Mutating an antibody Fv against an XRE family regulator

The target is an XRE family transcriptional regulator from Comamonas terrigena: MPLFDSRPVLWKNIAALMLKKYGRENLNQLAREAKFGPATASRIKAQDTSVGIEVIDRVATVLGVHPWQLLHEDFNPEFPSNSTNLSPLALDLAQQLDAIPDQTAREKAHALATQVLSLAAASITAPPSPEEPPTQQPG

The first template, with each chain numbered sequentially, is: VH: EVQLQQSGAELVKPGASVKLSCKASGYTSTNYDMHWVKQRPGRGLEWIGRIYLGDGDTKYNLKFKSKATLTVDKPSSTAYMQLSSLTSEDSAVYYCARLDQDTFYDMEYWGQGTTLTVSS VL: QAVVTQESALTTSPGETVTLTCRSSTGAVTEDHWANWVQEKPRHLFTGLIGGTSSRVPGVPARFSGSLIGNKAALTITGAQTEDEAIYFCALDGSDYTVFGGGTKLTVL

The predicted pose of the binder on its target:
Amino acid sequence: MPLFDSRPVLWKNIAALMLKKYGRENLNQLAREAKFGPATASRIKAQDTSVGIEVIDRVATVLGVHPWQLLHEDFNPEFPSNSTNLSPLALDLAQQLDAIPDQTAREKAHALATQVLSLAAASITAPPSPEEPPTQQPG
Amino acid sequence: EVQLQQSGAELVKPGASVKLSCKASGYTSTNYDMHWVKQRPGRGLEWIGRIYLGDGDTKYNLKFKSKATLTVDKPSSTAYMQLSSLTSEDSAVYYCARLDQDTFYDMEYWGQGTTLTVSS
Amino acid sequence: QAVVTQESALTTSPGETVTLTCRSSTGAVTEDHWANWVQEKPRHLFTGLIGGTSSRVPGVPARFSGSLIGNKAALTITGAQTEDEAIYFCALDGSDYTVFGGGTKLTVL
């Protein structure tokens, strides 16, 4: 089996998260907040030597994500996935949707399911939706 | 408390080699770099290179690339620098220095220095 | 290879503010050079003061501060004290190397 190399994924995700948090790839500011030095910064950016797990943990904490998300190929900082919180029922429904091979049929099934869920939420006298705090994203 | 203990003074002949050591204590991890620095009177400090204790990766000042070889023994947290083909220009005090992985600083902790004298 | 240049000597008096500078031959000193400041006192006593341009090492007195001024890294001692008489080295990092300046001898009279 091919050997996985997580270092390009790590850099891609860290760079994207720095762009979101700092407005640019500000590795210097990340280093200050996550408490690592220029040698470690060089290793992260160059992607050619090892990076310590303790550094990855601190970086994830500073960037407001879980360490596994930094190693996820499909991570999107604008729409972070949190599949660890899905109930078995929610996961089963998602898997049934993905099992529909035709894209048009799958989109129709999604639209219908959304409408049913909206009706179900309304019929059980959903409490008035309190205004959510302005930010719910990891920080 | 972080401490760097260097090996004792060396008196050697020109053309010989010497291996200096720097033992780190007070750390819980090997995920940090050890730097080596040369000091001669009136000539300031010269950076020789660094070695990452996690995987032994090295970077050298080009001036020293054929002179110095940096290695580590990870289980003992001991860094080594071998200096080859010694000349009188290699007579100096040599320091190890490192960054605490919980800080933003490259050279927060310094060893006491090892005096090397190359004399015929 | 880059040459890092510092004032060879500076004299100040207790209570005065003094600024030491650190210049690179390759161009302006920026945050990407990770400027470090190290103090050497007699008997080869080295103490790290500042790292990453402006971050003070824990335990270093607040009178020491680091910054960028113009195209140089700077170490400022606000309210110098007699025990600040020492040699001060700056170090600038490139991606694969570190370069020390020649050191500035600070005399406090």

All structures and outcomes here are computed, and none has been confirmed by experiment.

Step 1. Heavy Ser29 grazes target Glu54, heavy Asp33 and Tyr52 contact target Arg43, and heavy Asp102 pairs with target Arg58. Do heavy S29T, D33N, Y52M and D102V damage binding? Prediction: they do, severely. No reliable pose emerges, perhaps because both aspartates' salt bridges are removed.

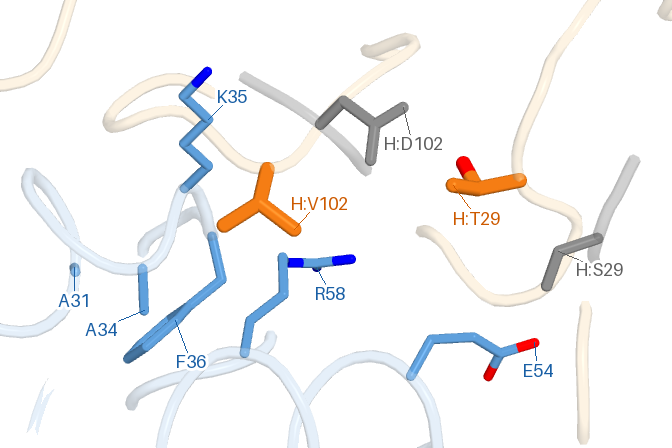
Heavy D102V and S29T overlaid on the template's pose near target Glu54 and Arg58, with old side chains gray, new ones orange and target residues blue. Here and below, any dashes link polar atoms that lie close in one sampled model; the text counts only contacts that most of the models share.

Step 2. Light Asp93 rests on target Pro38, and light Ser95 hydrogen-bonds to target Ser42. True or false: light D93E and S95T, with heavy D33N and Y52L, boost affinity. Prediction: false; affinity falls sharply. The placement is uncertain, and losing both heavy-chain partners of target Arg43 may be responsible.

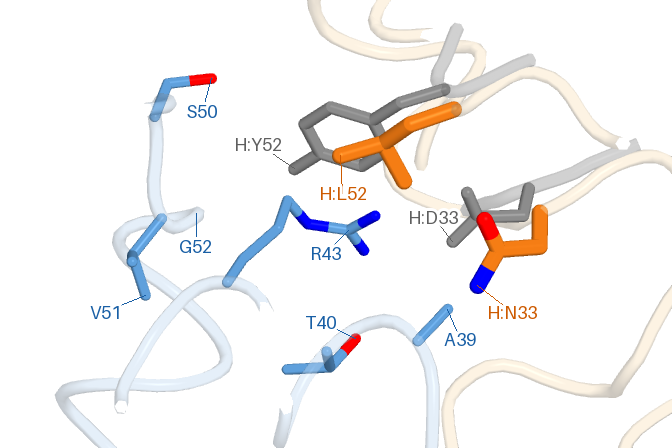
Heavy Y52L and D33N overlaid on the template's pose near target Ala39 and Arg43.

Step 3. Heavy Tyr52 lies against target Arg43, while heavy Leu99 has no steady contact. Do heavy Y52F and L99D improve, impair or maintain binding? Prediction: they likely impair it. No dependable pose shows whether the missing hydroxyl or the added charge matters.

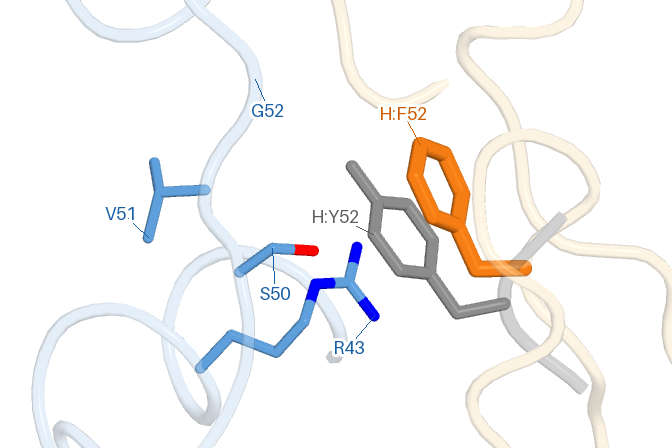
Heavy Y52F overlaid on the template's pose near target Arg43 and Ser50.

Step 4. Heavy Asp57, in CDR-H2, touches target Thr49; heavy Tyr105 has no lasting contact. What would you expect from heavy D57Y and Y105D? Prediction: stronger binding, probably. This becomes the template. Heavy Tyr57 reaches target Arg43 as well as Thr49, plausibly because an aromatic face suits arginine's flat, charged end. Heavy Asp105 makes no steady contact. Heavy Arg50 gains a hydrogen bond to target Ser42, though heavy Asp102 loses its salt bridge.

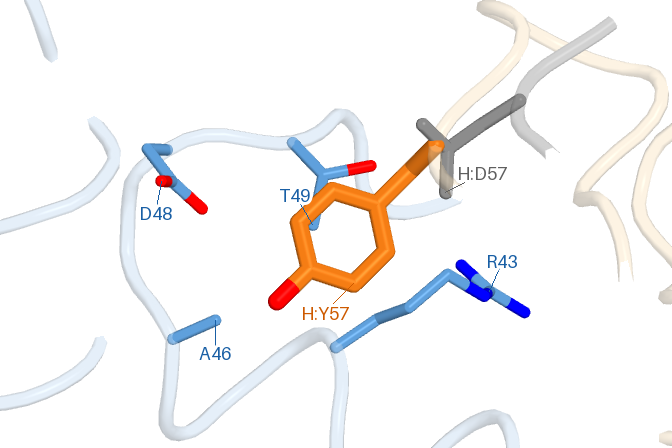
Heavy D57Y beside target Arg43, Ala46 and Thr49.

Step 5. Heavy Asp55 hydrogen-bonds to target Thr49 and Ser50, beside heavy Tyr57. Tighter or looser after heavy D55S and Y57S? Prediction: much looser. The pose is unresolved, but serines are probably too short to replace the carboxylate and the ring.

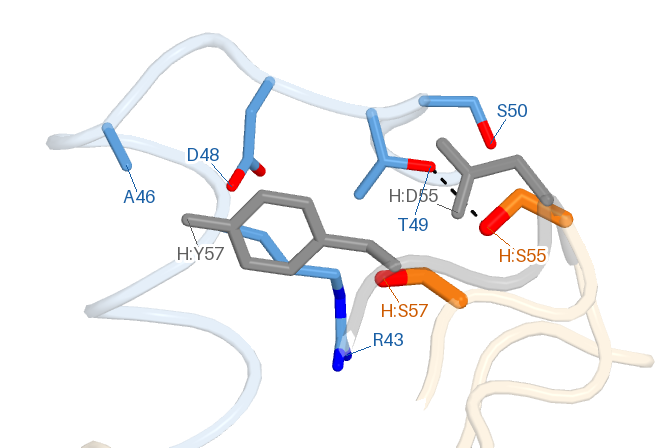
Heavy Y57S and D55S near target Arg43, Thr49 and Ser50.

Step 6. Heavy Asn31 hydrogen-bonds to target Glu54, and light Trp34 covers target Ala31, Arg32, Gly37 and Pro38. Is heavy N31H with light W34V an upgrade? Prediction: no, a downgrade. The histidine only brushes target Gly52, and the valine keeps just Pro38. Either the lost hydrogen bond or the reduced coverage could explain it.

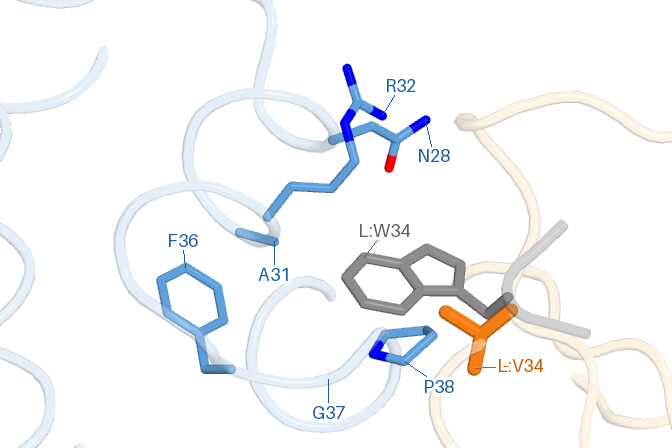
Light W34V near target Ala31, Arg32, Gly37 and Pro38.

Step 7. Heavy Tyr52 now contacts target Arg43 and Ser50, and light Trp34 spans the patch around target Pro38. Assess whether heavy Y52I and light W34Y damage binding. Prediction: they do, badly. With no trustworthy pose, it is unclear whether losing one ring or shrinking the other costs more.

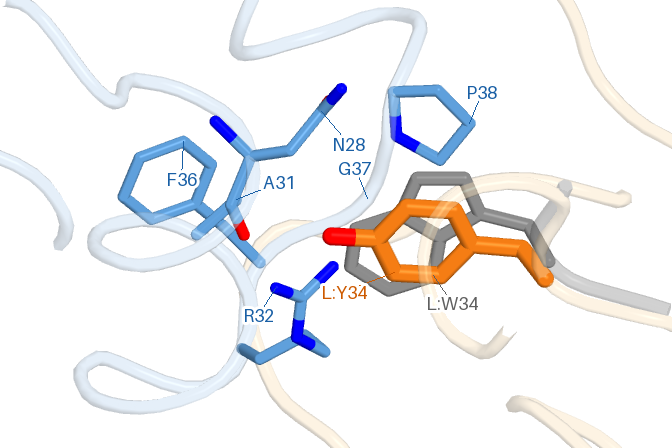
Light W34Y overlaid on the template's pose near target Ala31, Arg32 and Pro38.

Step 8. Heavy Tyr52 and Tyr57 both lean on target Arg43. True or false: heavy Y52I and Y57D raise affinity. Prediction: false; it drops steeply. The model finds no convincing placement. Position 57 merely reverts to its starting residue, but the pair leaves that arginine without either ring, a plausible cause.

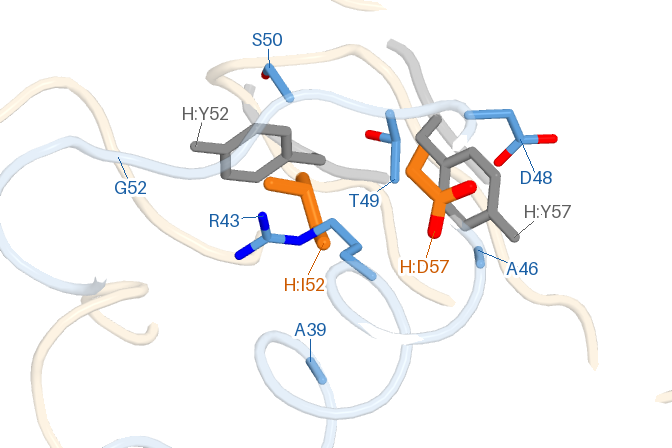
Heavy Y52I and Y57D overlaid on the template's pose near target Arg43 and Thr49.

Step 9. Heavy Arg50 bonds to target Ser42, heavy Tyr52 and Thr103 touch target Arg43 and Arg58 respectively, and light Asp32 forms a salt bridge with target Arg32. Estimate the effect of heavy R50H, Y52L and T103G with light D32V. Prediction: binding is likely much impaired. No clear pose remains, and so many contacts are disturbed that none can be singled out.

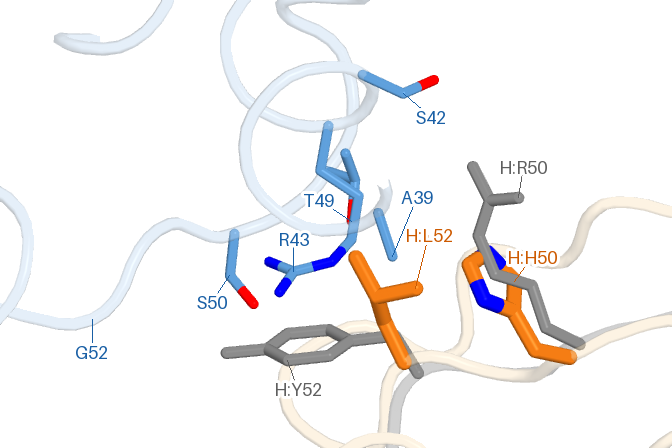
Heavy Y52L and R50H overlaid on the template's pose near target Ala39, Ser42 and Arg43.

Step 10. Heavy Gly54 skims target Ser50, and heavy Tyr57 bridges target Arg43 and Thr49. What would you expect from heavy G54L and Y57V? Prediction: weaker binding, likely. The leucine settles against Ser50, but the valine reaches only Thr49, and heavy Arg50 loses its hydrogen bond. The new packing apparently cannot compensate.

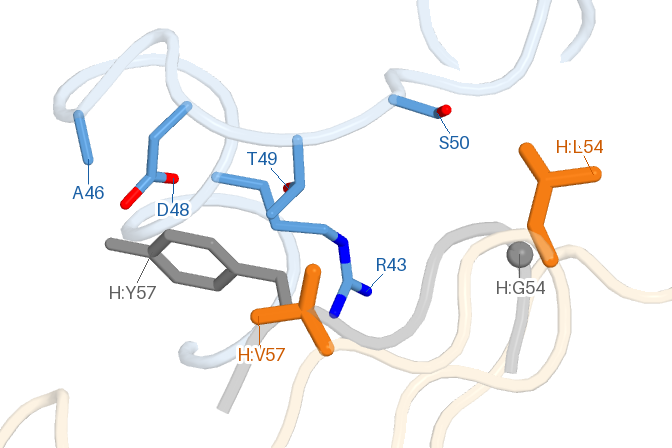
Heavy Y57V and G54L near target Arg43, Thr49 and Ser50.

Step 11. Heavy Tyr32 has no steady contact, heavy Asp100 bonds to the backbone of target Ala39, and heavy Phe104 grazes target Arg58. Light Ser95, in CDR-L3, now only brushes target Pro38 and Ser42. Tighter or looser after heavy Y32S, D100S and F104K with light S95R? Prediction: tighter. All four enter the template. Light Arg95 lies along target Leu27, Pro38 and Ala41 and hydrogen-bonds to Asn28, despite the like charge of nearby Lys45. The three new heavy residues make no steady contact, so arginine's reach is a plausible, though unisolated, explanation.

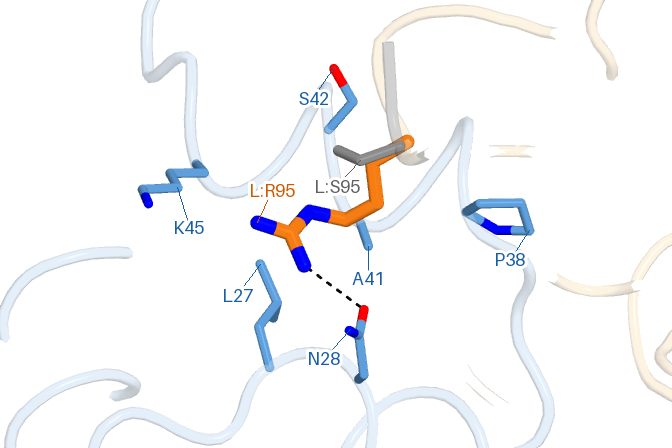
Light S95R among target Leu27, Asn28, Pro38, Ala41 and Lys45.

Step 12. Heavy Tyr52 contacts target Arg43, heavy Asp55 bonds to target Thr49 and Ser50, heavy Thr103 skims target Lys35, and light Arg95 bonds to target Asn28. Are heavy Y52L, D55E and T103V with light R95I an upgrade? Prediction: no, a large downgrade. The pose is unreliable. Isoleucine cannot supply arginine's hydrogen bond, and glutamate may overshoot aspartate's partners.

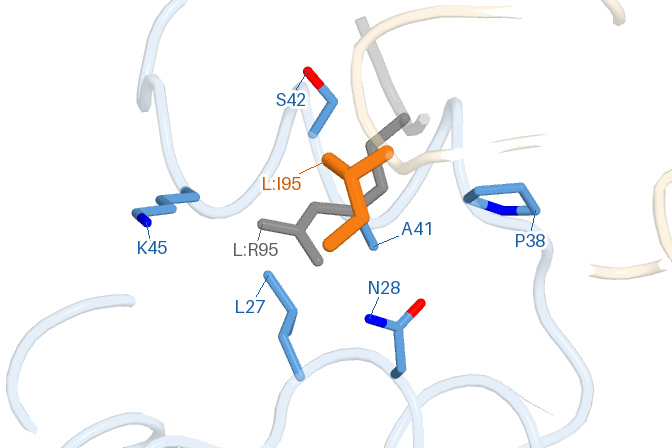
Light R95I near target Leu27, Asn28 and Pro38.

Step 13. Heavy Tyr52 and Tyr57 still share target Arg43. Do heavy Y52E and Y57P damage binding? Prediction: they do, greatly. No credible pose appears. A possible salt bridge seems a poor trade for two rings, and proline may also distort the loop.

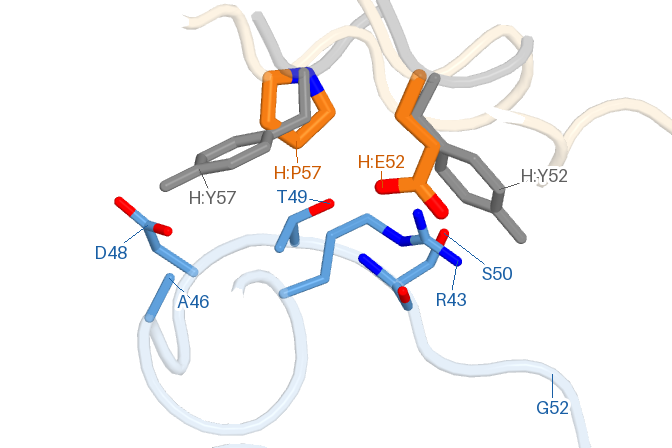
Heavy Y52E and Y57P overlaid on the template's pose near target Arg43 and Thr49.

Step 14. Heavy Leu99 has no lasting contact, and light Asp93 rests on target Pro38. True or false: heavy L99A and light D93S boost affinity. Prediction: true, affinity rises. The template takes both mutations. Neither new residue steadily touches the target, but heavy Thr103 gains packing on target Phe36 and a backbone hydrogen bond with Gly37. Smaller side chains may let CDR-H3 settle differently.

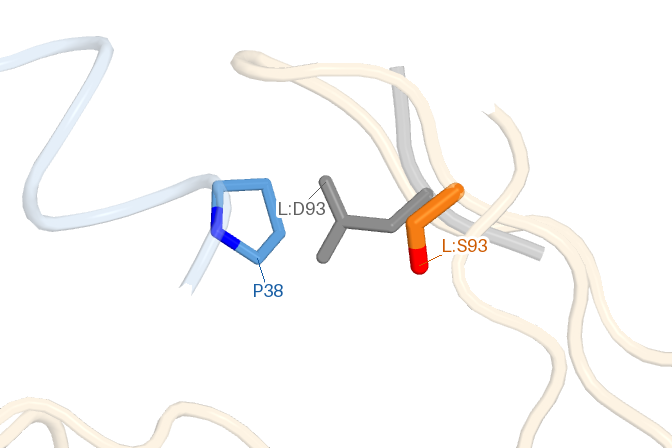
Light D93S beside target Pro38.

Step 15. Neither heavy Gly54 nor light Ser93 holds a steady contact. Do heavy G54D and light S93D improve, impair or maintain binding? Prediction: they likely impair it. Yet heavy Asp54 hydrogen-bonds to target Ser50, light Asp93 regains target Pro38, and heavy Asp105 adds bonds to the target backbone. Contacts do not explain the loss; the loop may need glycine's flexibility, or the added charges may be costly.

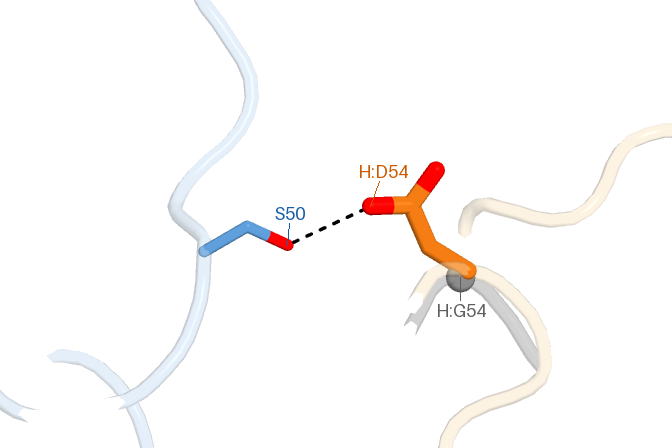
Heavy G54D beside target Ser50.

The best design combines steps 4, 11 and 14. It is predicted to bind far better than the start, with a moderately confident interface: VH: EVQLQQSGAELVKPGASVKLSCKASGYTSTNSDMHWVKQRPGRGLEWIGRIYLGDGYTKYNLKFKSKATLTVDKPSSTAYMQLSSLTSEDSAVYYCARASQDTKDDMEYWGQGTTLTVSS VL: QAVVTQESALTTSPGETVTLTCRSSTGAVTEDHWANWVQEKPRHLFTGLIGGTSSRVPGVPARFSGSLIGNKAALTITGAQTEDEAIYFCALSGRDYTVFGGGTKLTVL

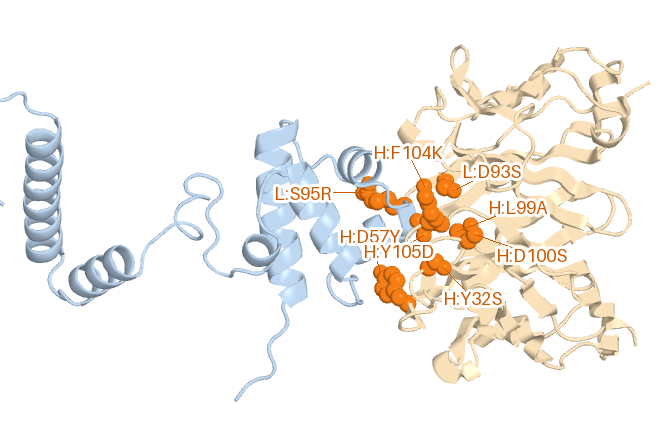
The whole final complex, with the target pale blue, the binder pale orange and changed side chains as orange spheres.

The predictions favor tyrosines at heavy 52 and 57 against target Arg43, and aspartate at heavy 55 for target Thr49 and Ser50. Heavy Asn31 bonds to target Glu54, while heavy Thr103 and Asp105 end up along target Phe36 to Ala39, bonding to its backbone. On the light chain, they favor Asp32 opposite target Arg32, broad Trp34 over target Pro38, and long Arg95 reaching target Asn28. Small residues appear to suit heavy 54 and 99 and light 93.

The predictions argue against replacing either tyrosine, shrinking the tryptophan or trading away heavy Gly54 for an extra contact. Every variant that does so fares worse, although each carries other mutations too.